# Editing an antibody against a DUF1858 domain

The target is a DUF1858 domain-containing protein, or one domain of it. Its site combines helices and loops, with hydrophobic side chains amid charged ones.

Target sequence: MTDEKITADMNIKEVIEKYPEVVSVFSKYSMGCVGCIAASFEKLKDIAAVHGTDVDSFVKDLNEAIQS

The binder is an antibody Fv, starting as: VH: QVQLQQPGAELVKPGASVKVSCKASGYTSLRYLLYWVKQRPGQGLEWIGRIIPVTDDINYNQKFKGKATLTVDKSSSTAYMQLSSLTSEDSAVYYCAIIIPRINGFESYWGQGTSVTVSS VL: DIVMTQSQKFMSTSVGDRVSVTCKASQNVGSYLAWYQQKPGQSPKALIYSASNRYSGVPDRFTGSGSGTDFTLTISNVQSEDLAEYFCQQSSSAPVTFGAGTKLELK

The predicted pose of the binder on its target:
């Protein structure tokens, strides 16, 4: 298990500030313009649900992006 | 064609409550953000809060906690904002607005506004 | 709360001009900045999201720029239909907050 982990309950701003490399994952799921919603304080699970994205897959990809 | 229908005006007495509706047509998914904005003449725009129907998540501006209550009737695609304990400071135009994700970006739609007048 | 300051309440312009509406945030908002247009008697219309991205159907003459605390909406080749009030909005931190607006008037 990694010592650091992105979870579905984290804010978008919190994740991007700590792990800026994840921005490409947002683009993969067509979420590249997260700033047009009240997105920085929105939770990952909520914005994924709004985009119709599977939350578990999205979070898994985010965690994979920070391990390389 | 996405449209948000709001009543044009509400005349209410001080101390009462009012429930402002916002009916979405042309979009049947629960996958959007809907927020409410207050506008008083010369005072600009104030964000009241937002609701995400697909997750039932609600976020209020702290200033409006206890004043505003946001709900959605998912079966009728109608959002509601209830304002309680009305005073003259609550007289304003209230807009609902929706943000819908699309393949090539976002769409944003606003209702035409509801003029709430609290009679003295 | 993050205060959004639009220092110019009114700006006079002529058709064909290039104007810039400015917006300053009281703290860093990254690119979480939107611009809205509002004409008298109408609801606001969204123009720009993420500081620089146009919403669908917004003409090329509207350009958003900036990041952090200083943002600009530039209207090139102003048309008569662009005479309106313009608001910036931050969505970096709750609550979402708006600038007080800049009214663009025909000279």
């Amino acid at each position: 298990m990694t010592d650091e982990k992105i979870t579905a309950d984290m804010n978008i701003k919190e994740v991007i500030e700590k792990y800026p490399e994840v921005v490409s994952v947002f683009s993969k799921y067509s979420m590249g313009c997260v700033g047009c919603i009240a997105a920085s304080f929105e939770k990952l699970k909520d914005i994924a649900a709004v985009h119709g994205t599977d939350v578990d897959s999205f979070v898994k990809d985010l965690n994979e992006a920070i391990q390389s | 064609q996405v449209q948000l229908q709001q009543p044009g005006a509400e005349l209410v007495k001080p101390g009462a409550s009012v429930k402002v509706s916002c009916k979405a047509s042309g979009y049947t998914s629960l996958r959007y953000l809907l927020y409410w904005v207050k506008q008083r003449p010369g005072q600009g725009l104030e964000w009241i809060g937002r609701i995400i129907p697909v997750t039932d998540d609600i976020n209020y501006n702290q200033k409006f906690k206890g004043k505003a209550t946001l709900t959605v009737d998912k079966s009728s695609s109608t959002a509601y904002m209830q304002l309680s304990s009305l005073t003259s400071e609550d007289s304003a135009v209230y807009y609902c607005a929706i943000i819908i994700p699309r393949i090539n970006g976002f769409e944003s739609y606003w209702g035409q506004g509801t003029s709430v007048t609290v009679s003295s | 709360d993050i205060v959004m300051t639009q220092s110019q309440k009114f700006m006079s312009t002529s058709v064909g001009d290039r104007v810039s509406v400015t917006c300053k945030a009281s703290q860093n908002v990254g690119s979480y900045l939107a611009w809205y247009q509002q004409k008298p008697g109408q609801s606001p219309k969204a123009l720009i999201y993420s500081a620089s991205n146009r919403y669908s159907g917004v003409p090329d003459r509207f350009t958003g720029s900036g990041s952090g605390t200083d943002f600009t909406l530039t209207i090139s080749n102003v048309q008569s239909e662009d005479l309106a009030e313009y608001f910036c909005q931050q969505s970096s931190s709750a609550p979402v907050t708006f600038g007080a607006g800049t009214k663009l008037e025909l000279k």

Numbering runs sequentially along each chain. Binder residues are labelled heavy or light; all others are the target's. Every structure and binding change here is computed, and none is confirmed by measurement.

## Light Ser91Lys and light Ser93Gly

In CDR-L3, light Ser91 hydrogen-bonds through its backbone to Ser40, while light Ser93 only grazes the target. What do these edits do to binding?

Prediction: They impair it. No reliable pose emerges, so the cause is uncertain.

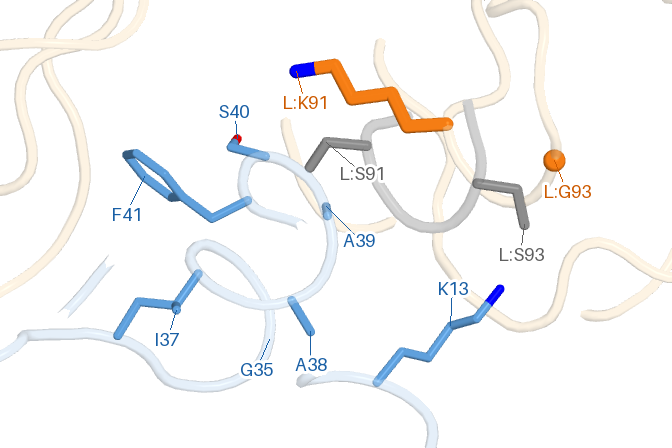
Light Ser91Lys and Ser93Gly near target Ser40 and Phe41, with old side chains gray, new ones orange and target residues blue. These views use one predicted model apiece and draw its polar contacts as dashes; a bond that most other predictions lack is treated as absent in the text.

## Light Ser92Leu

Light Ser92 hydrogen-bonds to Lys13 and, through its backbone, to Ser40. Is leucine likely to make the binder stickier?

Prediction: No, likely less sticky. The pose is uncertain, but leucine's side chain cannot hydrogen-bond to Lys13, which may matter.

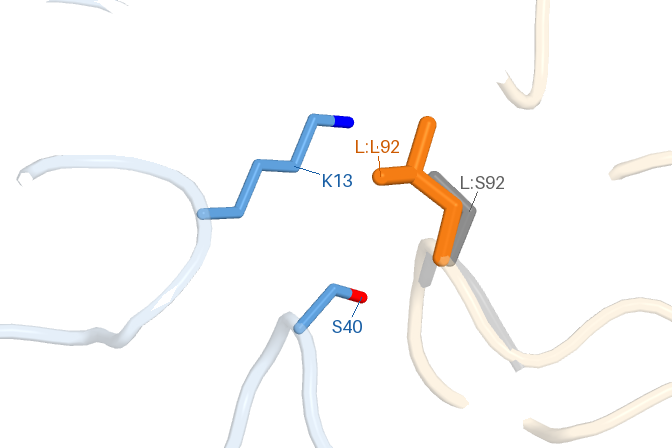
Light Ser92Leu laid onto the earlier pose, with target Lys13 and Ser40.

## Light Ser92Ala

Alanine removes just the hydroxyl from that serine beside Lys13. Does recognition improve?

Prediction: No, it worsens, again without a dependable pose. Since small and large nonpolar residues both lose, polarity probably matters here.

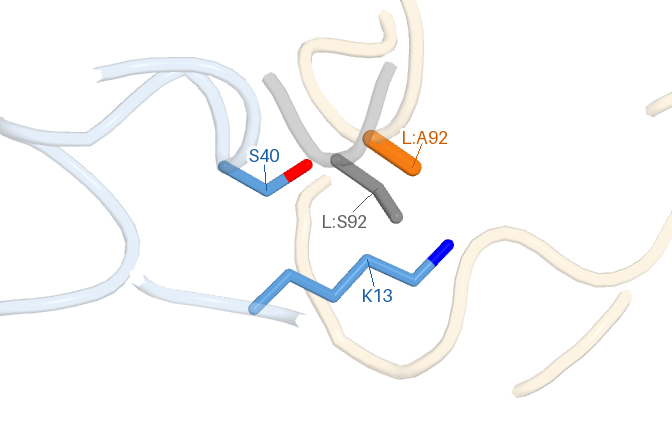
Light Ser92Ala with target Lys13 and Ser40.

## Light Ser91Asp and light Ala94Trp

Light Ser91 bonds to Ser40, and light Ala94 rests against Phe41. How do these edits affect binding strength?

Prediction: It decreases. The model cannot place this mutant confidently, and either the charge or the bulk could be responsible.

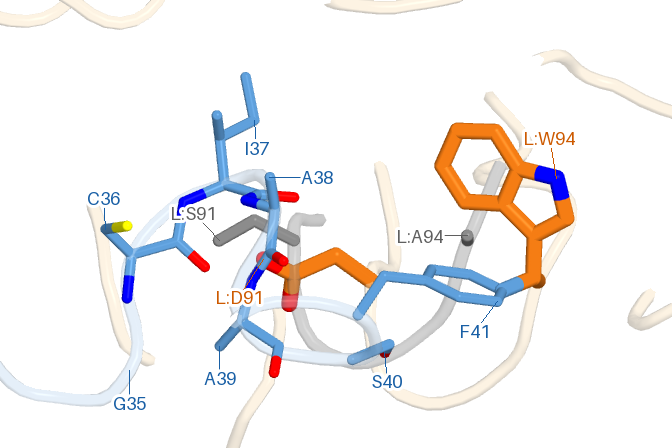
Light Ser91Asp and Ala94Trp near target Ser40 and Phe41.

## Light Tyr32Pro and light Ser93Tyr

Light Tyr32, in CDR-L1, lies against Gly35 and Ser40; light Ser93 makes little contact. Does this mutant bind more tightly or more loosely than the best design so far?

Prediction: More loosely, with no clear pose. Losing the light Tyr32 ring may hurt, but neither edit is tested alone.

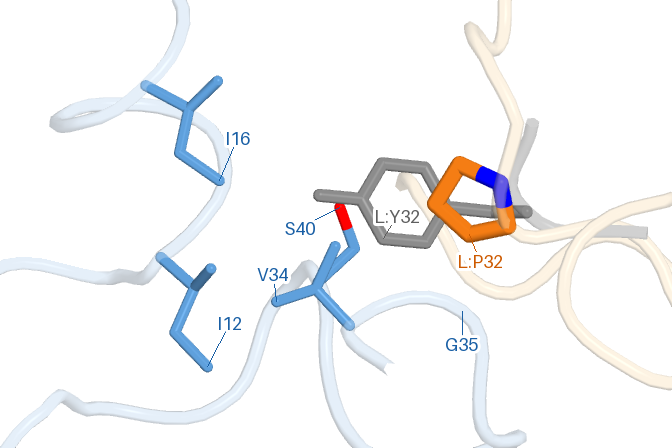
Light Tyr32Pro near target Gly35 and Ser40.

## Heavy Arg31Ile

Heavy Arg31, in CDR-H1, hydrogen-bonds to the Ala49 backbone and leans on Val50 and Gly52. What does isoleucine do to binding?

Prediction: It impairs binding. The pose is unresolved, though isoleucine's side chain could not supply that bond.

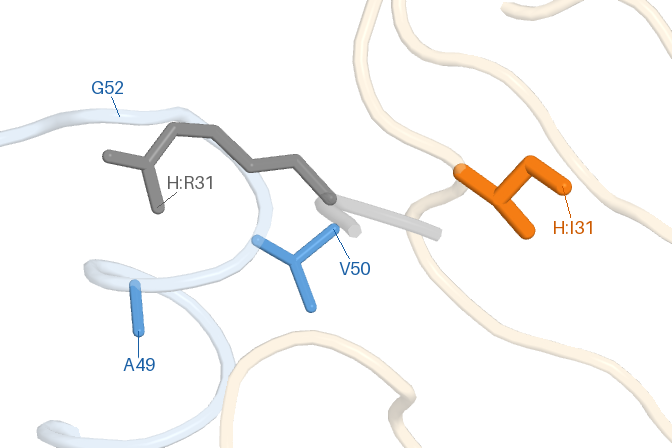
Heavy Arg31Ile laid onto the earlier pose, with target Ala49, Val50 and Gly52.

## Heavy Thr55Tyr and light Val96Ala

Heavy Thr55, in CDR-H2, touches and hydrogen-bonds to Asp46; light Val96 contacts Phe41. Is this mutant likely to be stickier?

Prediction: No, likely less sticky. No trustworthy pose shows why, and either edit could disturb an existing contact.

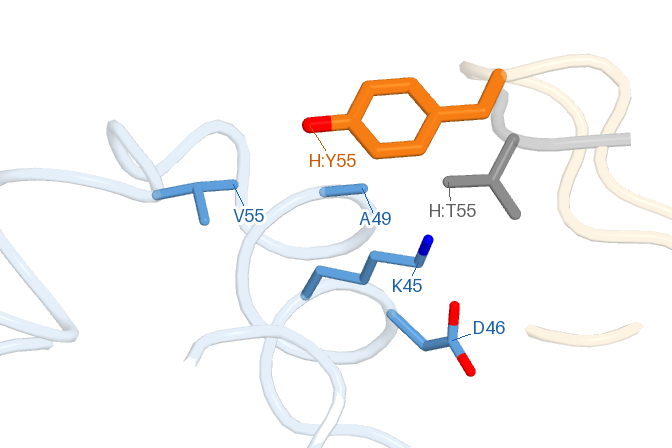
Heavy Thr55Tyr near target Lys45, Asp46 and Ala49.

## Heavy Arg31Tyr

Tyrosine replaces the arginine that reaches the Ala49 backbone. Does recognition improve?

Prediction: No, it worsens, and the placement is doubtful. A hydroxyl on a rigid ring may not reproduce arginine's bonding geometry.

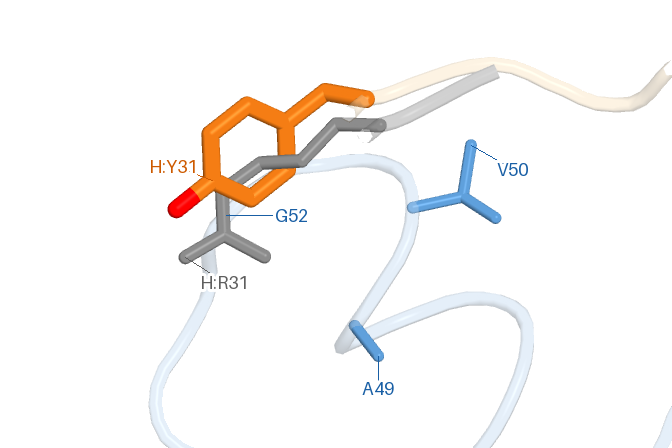
Heavy Arg31Tyr with target Ala49, Val50 and Gly52.

## Heavy Arg31Lys and heavy Leu33Val

These edits change the same arginine and shorten heavy Leu33, which contacts Ile37 and Val50. What happens to binding strength?

Prediction: It decreases, with no settled pose. Keeping the positive charge does not preserve binding in this pair, although the valine could be the cause.

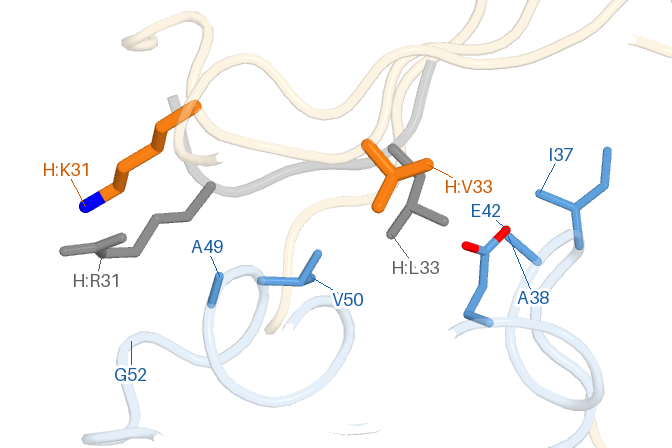
Heavy Arg31Lys and Leu33Val near target Ile37, Ala49 and Val50.

## Heavy Pro101Leu and light Ser92Tyr

Heavy Pro101, in CDR-H3, sits against Val50 and His51; light Ser92 bonds to Lys13 and Ser40. Is binding tighter or looser?

Prediction: Tighter, and both edits are carried forward. Heavy Leu101 keeps proline's partners and adds Ile37. Light Tyr92 lies along Lys13, hydrogen-bonds to Glu17, and makes backbone bonds to Lys13 and Ser40. Either gain could outweigh the packing lost at heavy Ile99 and heavy Phe106.

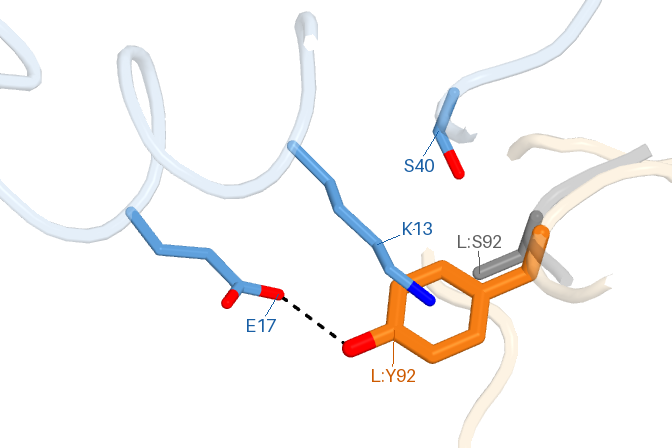
Light Ser92Tyr with target Lys13, Glu17 and Ser40.

## Heavy Ile103Asn

Heavy Ile103, also in CDR-H3, touches Ser30. What does asparagine do to binding?

Prediction: It enhances binding, and the edit stays. Heavy Asn103 still touches Ser30 and adds a hydrogen bond to His51. An amide probably suits these polar neighbours better, though light-chain contacts also shift.

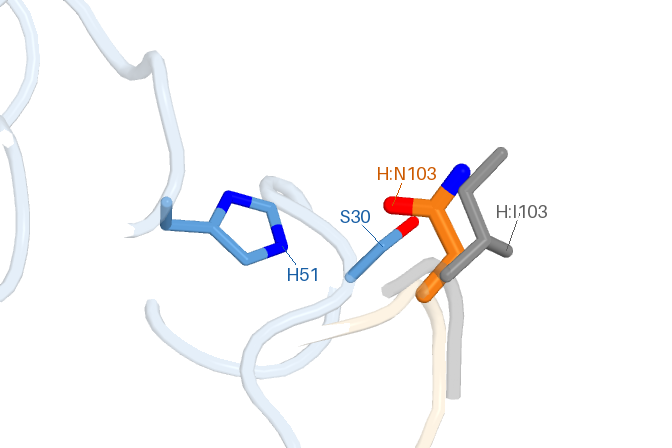
Heavy Ile103Asn with target Ser30 and His51.

## Heavy Leu101Pro

Heavy Leu101 now contacts Ile47, Val50 and His51. Is restoring proline likely to make the binder stickier?

Prediction: No, likely less sticky, so leucine remains. Proline loses Ile47, and heavy Asn103 loses Ser30. This lone edit suggests that leucine's longer reach into the hydrophobic patch helps.

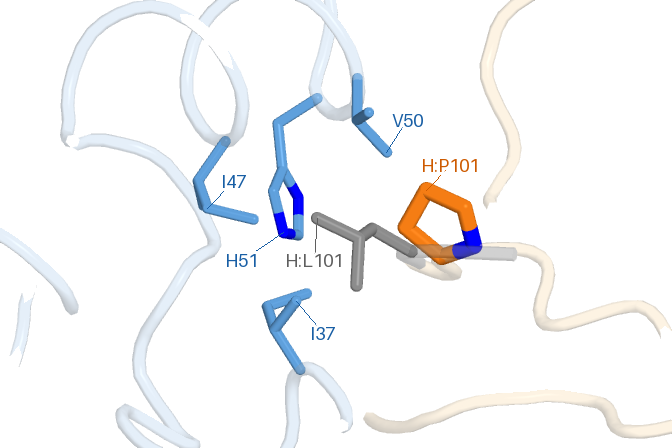
Heavy Leu101Pro with target Ile47, Val50 and His51.

## Heavy Asn59Met and heavy Ser108Asn

Heavy Asn59, in CDR-H2, just brushes Phe41; heavy Ser108, in CDR-H3, has no lasting target contact. Does recognition improve?

Prediction: Yes, and both edits join the best design so far. Heavy Met59 settles against Phe41, while heavy Asn108 still has no steady partner. Methionine against an aromatic ring is a plausible reason, though its effect is not isolated.

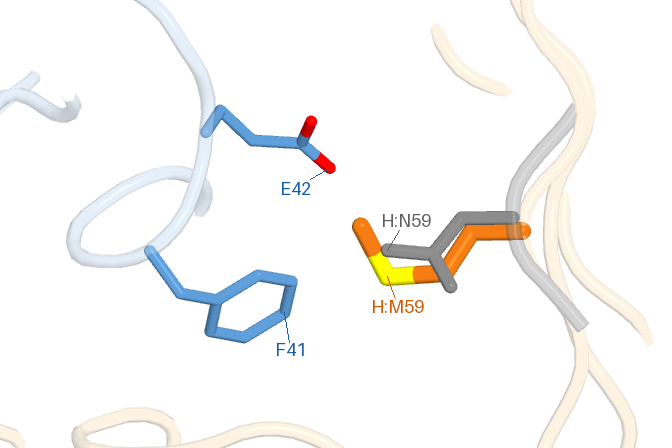
Heavy Asn59Met with target Phe41 and Glu42.

## Heavy Tyr32Leu

Heavy Tyr32, in CDR-H1, scarcely reaches Val50. How does leucine affect binding strength?

Prediction: It is about the same, and tyrosine stays. Leucine is equally peripheral, which may explain the tie, although heavy Arg102 loses its backbone bond to His51.

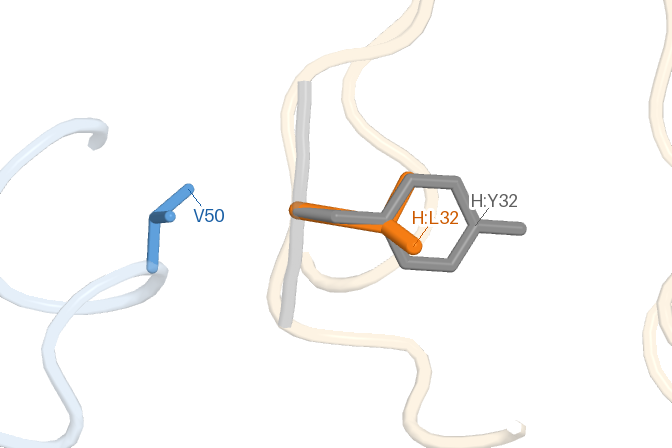
Heavy Tyr32Leu with target Val50.

## Heavy Leu101Pro and light Tyr92Asp

Heavy Leu101 contacts Ile47, Val50 and His51; light Tyr92 bonds to Lys13, Glu17 and Ser40. Does this mutant bind more tightly or more loosely?

Prediction: Far more loosely, so it is dropped. Light Asp92 forms a salt bridge with Lys13 but gives up Glu17. Heavy Pro101 loses Ile47, and heavy residues 102 to 104 lose contacts with His51 and Ser30. Proline probably contributes, having already hurt alone.

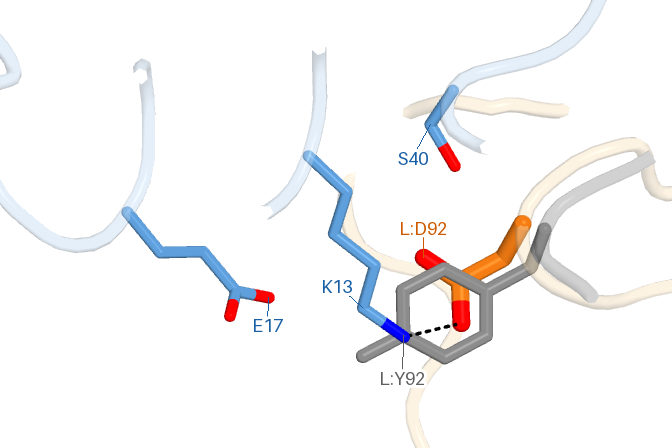
Light Tyr92Asp with target Lys13, Glu17 and Ser40.

## Heavy Phe106Met and light Tyr92Asp

Heavy Phe106, in CDR-H3, now only skims Ile37 and Ala38; light Tyr92 bonds to Lys13, Glu17 and Ser40. What do these edits do to binding?

Prediction: They enhance it, and both are kept. Heavy Met106 fits against Ala38. Light Asp92 loses Glu17 but salt-bridges to Lys13 and bonds to Ser40 through both backbone and side chain. Flexible packing and charge pairing may each help; aspartate's own share is unknown, since its two pairings go opposite ways.

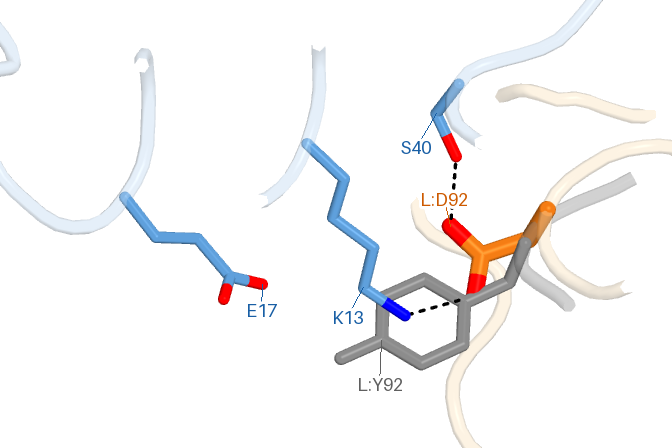
Light Tyr92Asp with target Lys13, Glu17 and Ser40.

## What this target wants

The best design overall carries heavy Asn59Met, Pro101Leu, Ile103Asn, Phe106Met and Ser108Asn, plus light Ser92Asp. It is predicted to bind far better than the start, with a confidently modelled interface.

Final sequence: VH: QVQLQQPGAELVKPGASVKVSCKASGYTSLRYLLYWVKQRPGQGLEWIGRIIPVTDDIMYNQKFKGKATLTVDKSSSTAYMQLSSLTSEDSAVYYCAIIILRNNGMENYWGQGTSVTVSS VL: DIVMTQSQKFMSTSVGDRVSVTCKASQNVGSYLAWYQQKPGQSPKALIYSASNRYSGVPDRFTGSGSGTDFTLTISNVQSEDLAEYFCQQSDSAPVTFGAGTKLELK

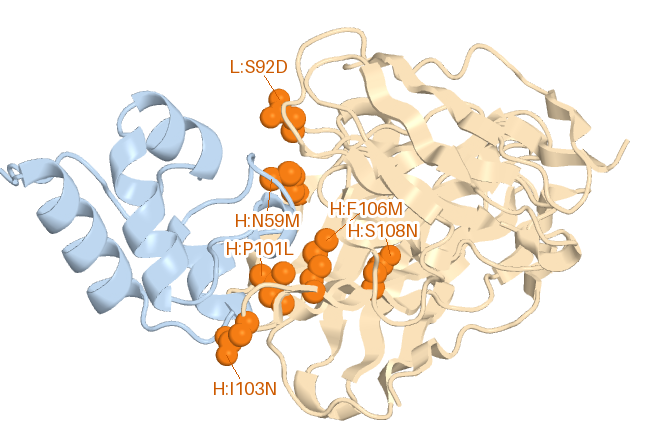
The final complex, with the target pale blue, the binder pale orange and side chains that differ from the start as orange spheres.

The predictions favor aliphatic side chains against the target's hydrophobic surfaces. The clearest case is heavy Leu101 on Ile47, Val50 and His51. Heavy Met59 joins light Ala94 and light Val96 around Phe41, and heavy Met106 meets Ala38, though both methionines arrive with other edits.

They also favor polar partners for polar spots: heavy Arg31 at the Ala49 backbone, a hydrogen-bonding side chain at light 92 beside Lys13 and Ser40, and heavy Asn103 by Ser30, although its His51 bond is absent from the final model. Heavy Arg50 pairs with Glu42, heavy Thr55 bonds to Asp46, and light Tyr32 and light Ser91 hold the loop around Ser40.

The models argue against proline at heavy 101, leucine or alanine at light 92, and replacing heavy Arg31. Charges at light 91 and tryptophan at light 94 also warrant caution, but they lose only in paired edits with uncertain poses.